Mutational analysis of a minibinder directed at peptide deformylase

The target is peptide deformylase, with the sequence: MAIRNIRKIGDDVLRKKCKEITEITPRDLVLIKDMAETMYAADGVGLAAPQVGILKRLFVIDIRDEEGLMVFINPEILETSGSQIDDEGCLSVPGESCEVERPNYVKVRAFNEKGEQFILEAEGLLARAVLHENDHLNGVLYVDYRK

The starting design is a 94-residue minibinder with the sequence: GEEDEEEEEERKRLRKEIREYLREVFRLLRELKENAEDDEDRKELARRIRKALKEIQKEFFPRFRKSHLSLGILIILLEALRFLREIVIEELEQ

Predicted complex (target, then binder):
Amino acid sequence: MAIRNIRKIGDDVLRKKCKEITEITPRDLVLIKDMAETMYAADGVGLAAPQVGILKRLFVIDIRDEEGLMVFINPEILETSGSQIDDEGCLSVPGESCEVERPNYVKVRAFNEKGEQFILEAEGLLARAVLHENDHLNGVLYVDYRK
Amino acid sequence: GEEDEEEEEERKRLRKEIREYLREVFRLLRELKENAEDDEDRKELARRIRKALKEIQKEFFPRFRKSHLSLGILIILLEALRFLREIVIEELEQ
Repeated sequence: MAIRNIRKIGDDVLRKKCKEITEITPRDLVLIKDMAETMYAADGVGLAAPQVGILKRLFVIDIRDEEGLMVFINPEILETSGSQIDDEGCLSVPGESCEVERPNYVKVRAFNEKGEQFILEAEGLLARAVLHENDHLNGVLYVDYRK
Repeated sequence: GEEDEEEEEERKRLRKEIREYLREVFRLLRELKENAEDDEDRKELARRIRKALKEIQKEFFPRFRKSHLSLGILIILLEALRFLREIVIEELEQ
């Protein structure tokens, strides 16, 4: 397991669309572990693969609640509703934050690192984290909502 | 200087401790909620504590803010978590 280099705003990799993972390989499992370690070392609540230079539809989240680390492979946003406004920051945009309006609720389908499908219904901070990380997979950064 | 580095190391240590307490109290609270099936007073207490935990969680993570929390604020957050932990443990032991 290794700490990976977090790519910063200005790096073209953060603007590219990620590709689906068709089969979870041992290399993908190493990547997932490295991403989690990188997220924890930076005191983050989430990290998406393009932030470490890998264009795969994969992100990890841990808001330090009772569920612990969650792994999202090939996530699909099924439903959103409601609204919340709160500050956002990003490990790829150090030293900045701004208020971002997002749905308060999200329903997302994904696969975990064992290849098992799951559906998560989330609200508040967890919903914001899911939507924030999912944006990375499509080359969208939170600063795009600024102004 | 050296004082800035010392303060930063103490902040990192407090932040690690707060993360561990957050996870632990959330885990204990889940246990309390599961043990409260027919007890409305315990259910209400669990809901109130969960709300307090979420507020501490939101304040603690600078994930959507750029600045470091002061040592004073970190100490206050840690004390709040220790207090909530004691409440949940007392309820579980009844």

All structures and outcomes described here are computed predictions, and none has been tested experimentally.

The first step introduces R30N in the binder's first helix and F64L in its second. Together they likely disfavor complex formation relative to the starting design, which serves as the reference until a variant improves on it. Neither design can be placed reliably on the target, so contacts cannot explain the difference.

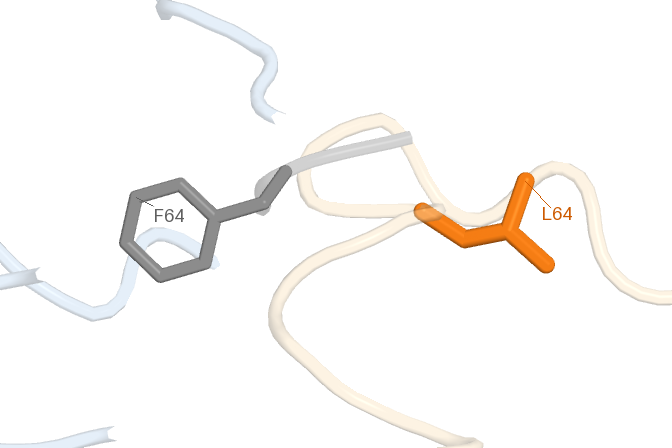
F64L, with the old binder laid onto the new pose; close-ups show old side chains in gray, new ones in orange and target residues in blue, though none is near enough here. These views use one predicted model apiece and draw its polar contacts as dashes; a bond that most other predictions lack is treated as absent in the text.

The next variant carries R65A in the second helix with G72A and E79A in the third, and its predicted recognition of the target is poorer. There is still no dependable binding mode in which to interpret these alanines, and they are discarded.

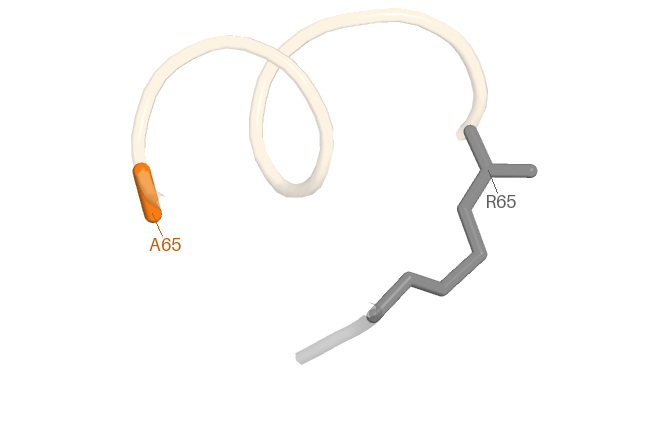
R65A, with the old binder laid onto the new pose and no target residue in range.

Combining V25T and N35R, both in the first helix, with F64L is computed to destabilize binding. The binder's placement remains uncertain, leaving the cause unknown and the reference unchanged.

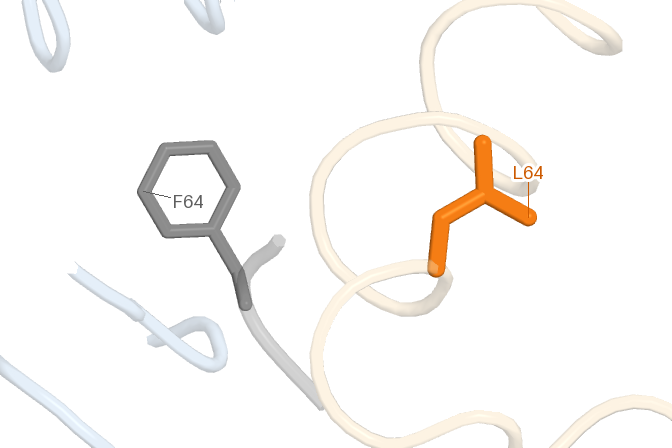
F64L, with the old binder overlaid on the new pose and no target residue nearby.

With R19M in the first helix and D41R in the second, the binder is predicted to bind far more tightly. A defined complex now emerges, in which Met19 rests against the target's Asp43 and Arg64. A flexible, uncharged methionine may suit this spot because it can lie along Arg64 without the repulsion another arginine would meet. The binder's Arg41 makes no lasting contact, although its charge could complement this acidic region from a distance. The two effects cannot be separated, and both mutations enter the new reference.

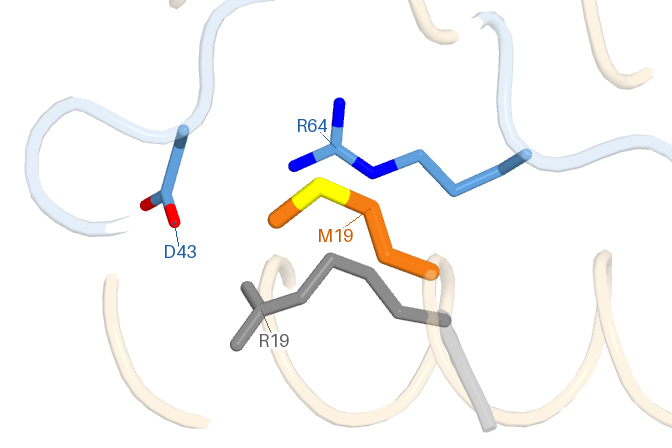
R19M beside the target's Asp43 and Arg64.

Computationally, the binder carrying A52E and R63M, both in the second helix, compares very unfavorably with this reference. Its Arg63 had formed a salt bridge with the target's Asp86, packed against Asp87 and shared a backbone hydrogen bond with Gly89, whereas its Ala52 had no stable partner on the target. The variant loses its defined placement and is dropped. Either the lost charge pair or a glutamate poorly accommodated at position 52 could be responsible.

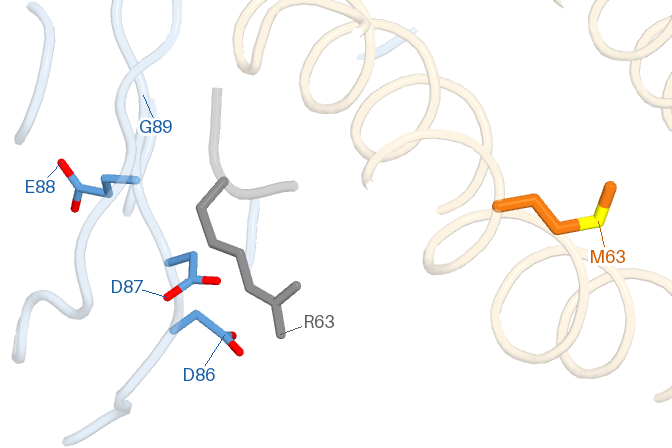
R63M laid onto the earlier pose, with the target's Asp86, Asp87, Glu88 and Gly89.

The second-helix mutations K51A, A52E and R65A are expected to disfavor complex formation strongly. None of the original residues engages the target consistently, yet the binding mode again becomes uncertain, and the reference stands. A52E is common to this step and the preceding one, which casts suspicion on it without isolating it.

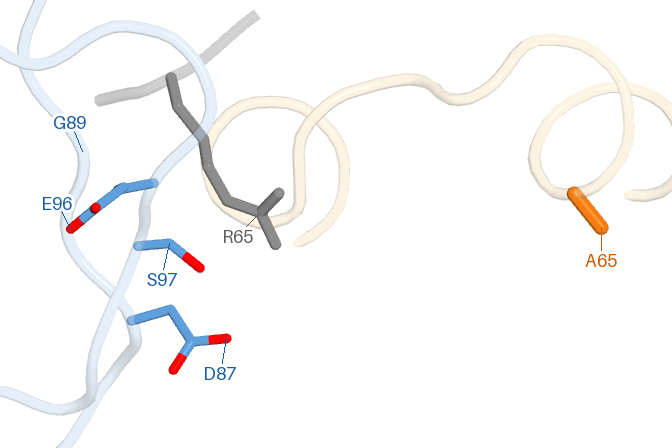
R65A laid onto the earlier pose, with the target's Asp87, Gly89, Glu96 and Ser97.

In the E3D, R27V and L77F variant, modelled recognition is much poorer. Of the replaced residues, only Arg27 in the first helix contacts the target, at Glu66; Glu3 near the amino terminus and Leu77 in the third helix have no regular partner there. The variant cannot be positioned with confidence, so the cause is unresolved, and it is set aside.

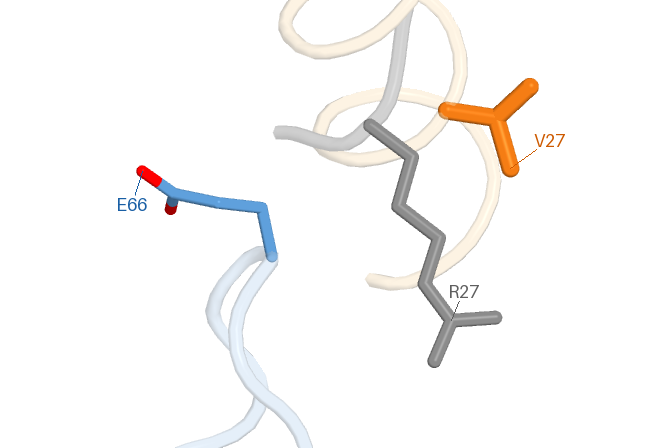
R27V laid onto the earlier pose, with the target's Glu66.

Pairing N35R with R65A is predicted to stabilize binding. Position 35 stays out of contact, while Ala65 now grazes the target's Asp43 and Leu91. The clearer gains lie elsewhere: the binder's Arg15 forms a salt bridge with Asp43, its Arg63 hydrogen bonds to Ser97, and its Phe64 packs against Leu125. Removing a long side chain at position 65 may let the helices settle differently on the target, though the credit belongs to the pair. This variant becomes the reference.

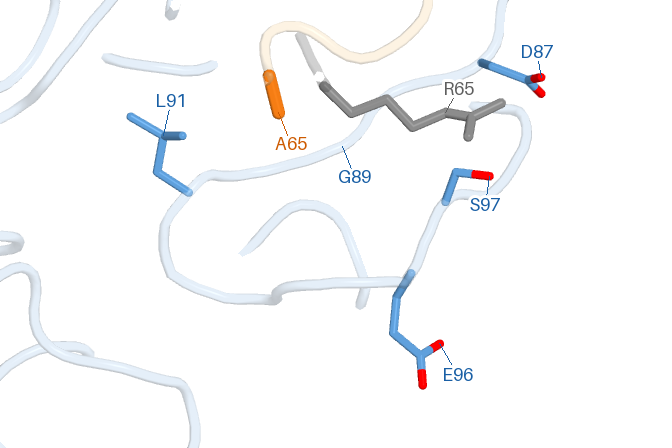
R65A with the target's Asp87, Gly89, Leu91, Glu96 and Ser97.

With R27A and R63K, the binder appears in the model to bind less tightly. Ala27 retains only a trace of the arginine's packing against the target's Glu66. Lys63 merely brushes the target's Asp87, whereas Arg63 had packed against Glu88 and Ser97 and made hydrogen bonds with Gly89 and Ser97. Contact thins at both sites, so either may contribute, and neither mutation is kept.

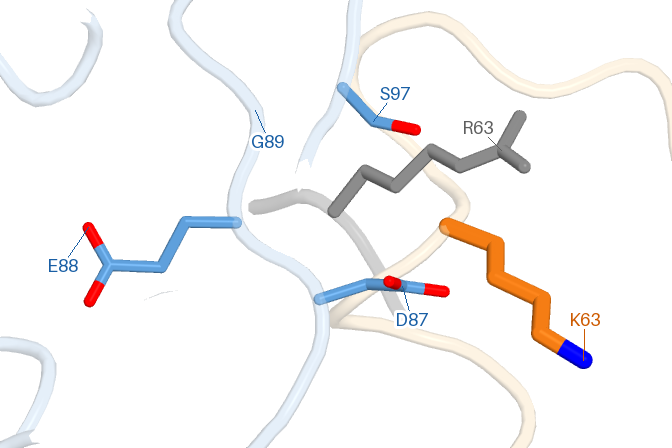
R63K with the target's Asp87, Glu88, Gly89 and Ser97.

Computed binding of the design carrying D39S, P62R and L77F compares favorably with the reference. In the second helix, Pro62 had only skimmed the target's Asp87 and Glu88, while Arg62 packs against Asp86 and Asp87 and forms a salt bridge with the latter. Arginine plausibly suits this acidic strand, and removing proline may also regularize the helix, although Ser39 in the loop and Phe77 could contribute without touching the target.

The surrounding interface shifts as well. The binder's Lys16 gains a salt bridge with Asp43, its Phe64 packs against that same residue, and its Lys66 meets Asp87. In exchange, its Lys58 loses a salt bridge with Asp86, its Phe61 leaves Arg64, and its Arg63 gives up the backbone bond with Gly89. All three mutations are carried forward.

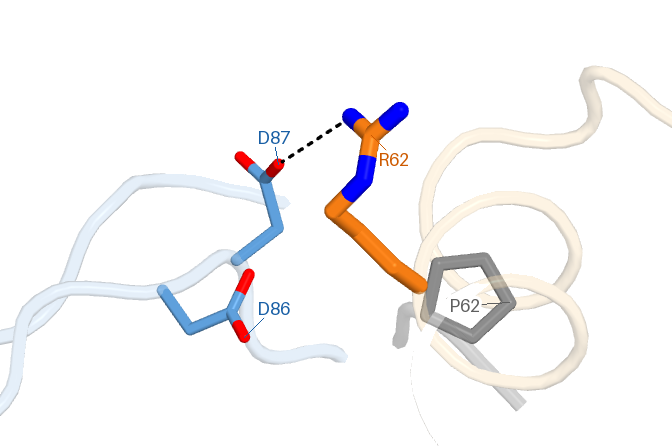
P62R beside the target's Asp86 and Asp87.

R23K, R30Y and Q57Y together are predicted to disfavor complex formation severely. In the reference, the binder's Arg23 forms a salt bridge with Asp62 and both packs against Arg64 and bonds to its backbone. Its Arg30 lies against Glu66 and pairs with Glu67 in the same target loop, while its Gln57, in the second helix, hydrogen bonds to the backbone of Ile63 and contacts Leu125. The variant has no reliable binding mode and is rejected. Bulky, neutral tyrosines may reproduce these polar contacts poorly, but no single mutation can be blamed.

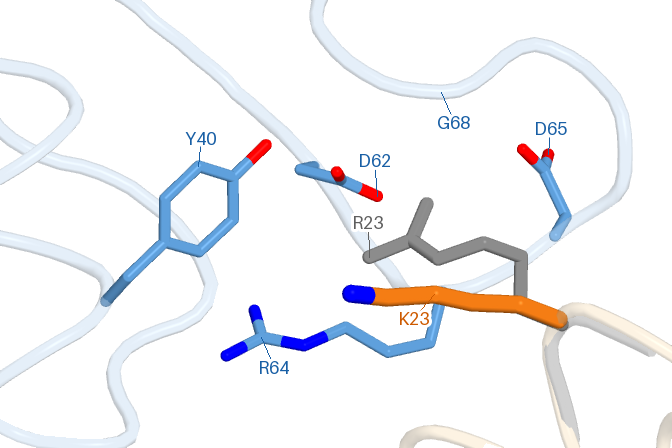
R23K laid onto the earlier pose, with the target's Tyr40, Asp62, Arg64, Asp65 and Gly68.

In the R23Q, R27V and R63L variant, predicted recognition is better. Gln23 preserves the packing and backbone hydrogen bond with the target's Arg64. It forfeits the salt bridge with Asp62 but no longer holds a positive charge beside Arg64, which may be a useful trade. Val27 packs against the target's Glu66 as arginine did, suggesting that this contact needs no charge, and position 63 has no persistent contact before or after. The three mutations jointly define the new reference.

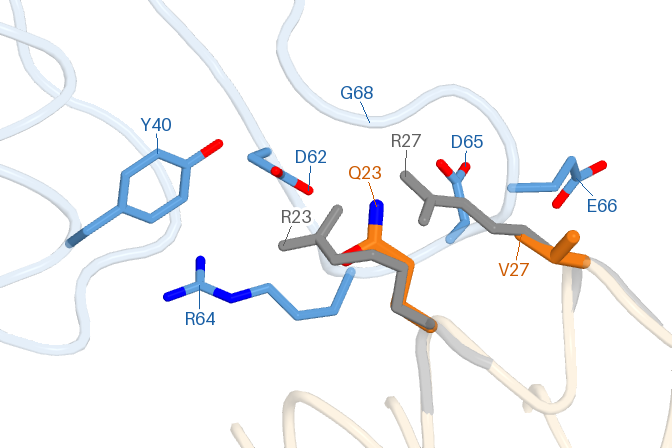
R23Q and R27V, with target residues including Asp62, Arg64 and Glu66.

The combination of R30K, A65G and K66H is computed to be destabilizing for binding. Lys30 still lies against the target's Glu66 but lacks the arginine's hydrogen bond to that backbone and its salt bridge with Glu67. Gly65 exchanges faint contacts around the target's Glu88 and Ser97 for another at Asp43, and His66 meets Cys90 and Leu91 instead of Asp87. The binder's Arg62 also loses its packing against Asp86. The missing polar bonds and glycine's tendency to loosen helices are both plausible causes, and the reference is retained.

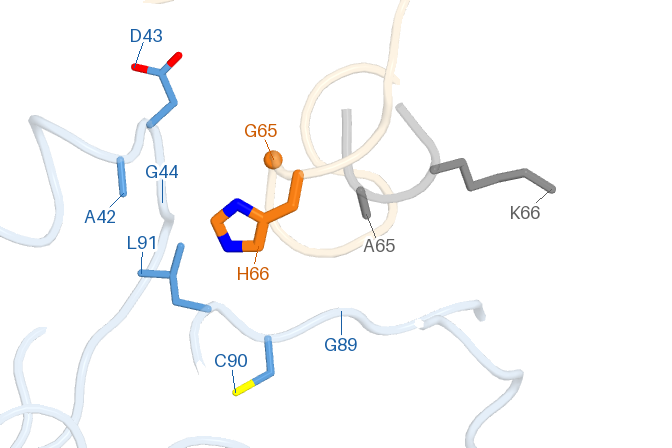
K66H and A65G, with the old binder laid onto the new pose and target residues including Asp43, Cys90 and Leu91.

With K51A in the second helix and A80E and E93A in the third, the binder is expected to bind about as tightly as before. These positions make no sustained contact with the target in either design, consistent with their tolerance of change. The mutations are not adopted.

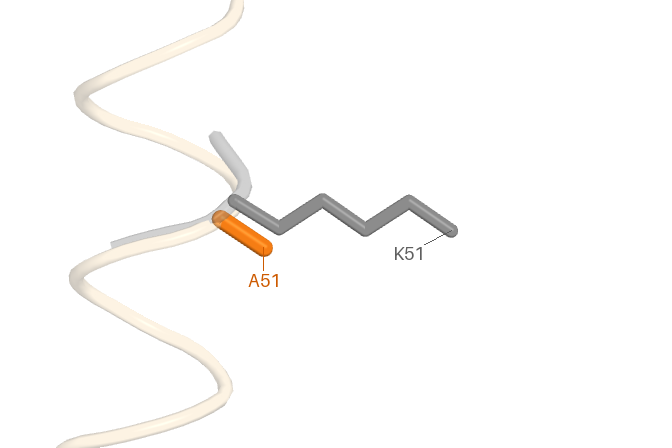
K51A, with no target residue close enough to draw.

Computationally, the binder carrying Q23R and K51A binds unfavorably compared with the reference. The restored Arg23 recovers its salt bridge with the target's Asp62 and hydrogen bonds to the backbone of Asp65, but again brings like charge close to Arg64. Ala51 remains out of contact, and the binder's Lys16 loses a hydrogen bond to the backbone of Tyr40. These costs may outweigh the gains in this combination, which is dropped.

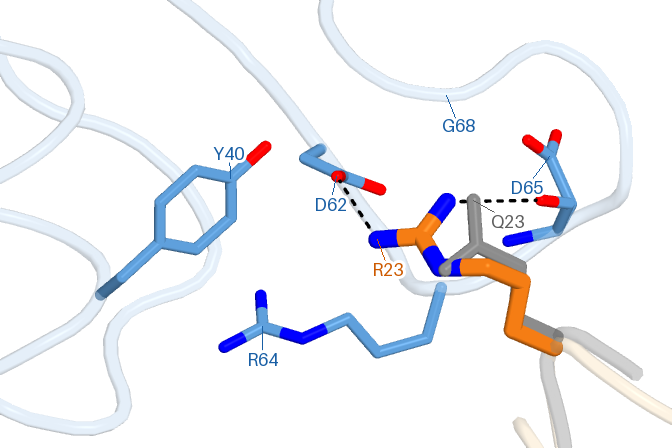
Q23R with the target's Tyr40, Asp62, Arg64, Asp65 and Gly68.

E10L, Q23R and F64L together likely leave complex formation about unchanged. Arg23 again combines bonds to the target's Asp62 and Asp65 with proximity to Arg64, against which it also packs here. Leu64 only brushes the target's Asp43, where phenylalanine had packed, and position 10 in the first helix stays clear of the target. Gains and losses may cancel, and the reference stands.

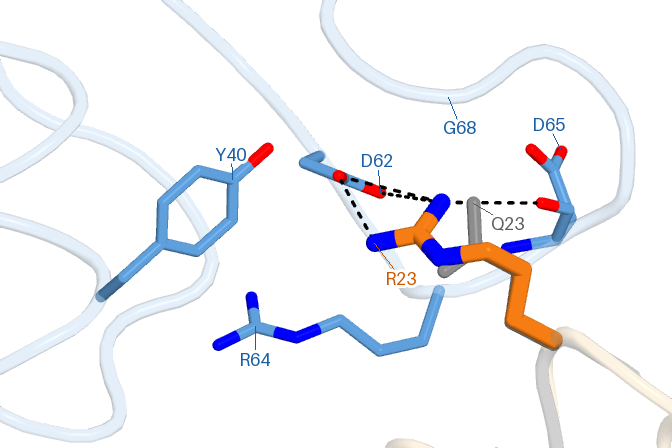
Q23R amid target residues including Asp62, Arg64 and Asp65.

In the R11K and Q23R variant, predicted recognition is intact but no better, so the reference is kept. Position 11 in the first helix holds no contact, and Arg23 behaves as in the preceding step. Arginine's extra bonds may therefore roughly offset its repulsion from the target's Arg64, and the earlier improvement cannot be assigned to Gln23 alone.

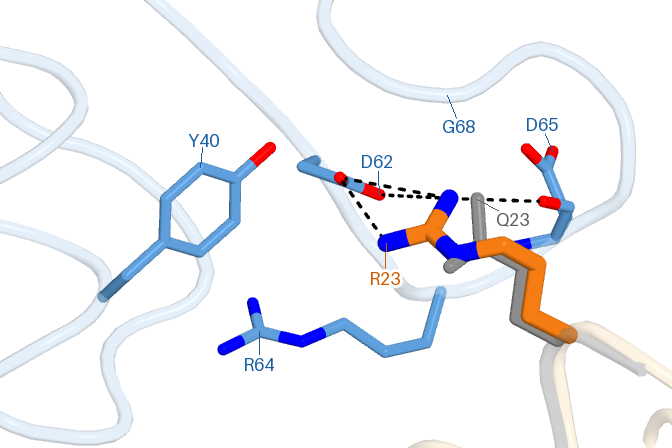
Q23R near the target's Tyr40, Asp62, Arg64, Asp65 and Gly68.

The best design overall carries R19M, R23Q, R27V, N35R, D39S, D41R, P62R, R63L, R65A and L77F. It has a confidently modelled interface and is predicted to bind far better than the starting design. Its sequence is: GEEDEEEEEERKRLRKEIMEYLQEVFVLLRELKERAEDSERRKELARRIRKALKEIQKEFFRLFAKSHLSLGILIIFLEALRFLREIVIEELEQ

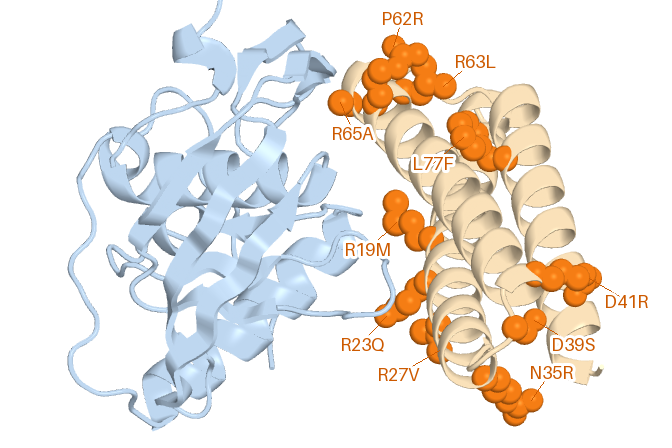
The final complex, with the target in pale blue, the binder in pale orange and side chains that differ from the start as orange spheres.

The predictions favor a binder that offers positive charge to the target's acidic patches and uncharged packing around its Arg64. On the first helix, Arg15 and Lys16 pair with the target's Asp43, while Met19, Leu22 and Gln23 lie against Arg64; arginine at position 23 is sometimes tolerated but brings no gain. The binder's Phe26 and Val27 supply nonpolar contact with Glu66, and its Arg30 makes bonds to Glu66 and Glu67 that lysine does not reproduce. On the second helix, Arg50 pairs with the target's Glu66, Gln57 bonds to the backbone of Ile63, the aromatic Phe61 and Phe64 cover the target's Val45 and Asp43, and the basic Arg62 and Lys66 meet its strand at Asp87.

The predictions argue against glutamate at binder position 52, replacement of Arg30, tyrosine at position 57, and glycine at 65 with histidine at 66, although each was examined only alongside other mutations. Context also matters: N35R, R65A, R27V and L77F all appear in poorer variants as well as in the best design, so one unfavorable combination is weak grounds for excluding a mutation.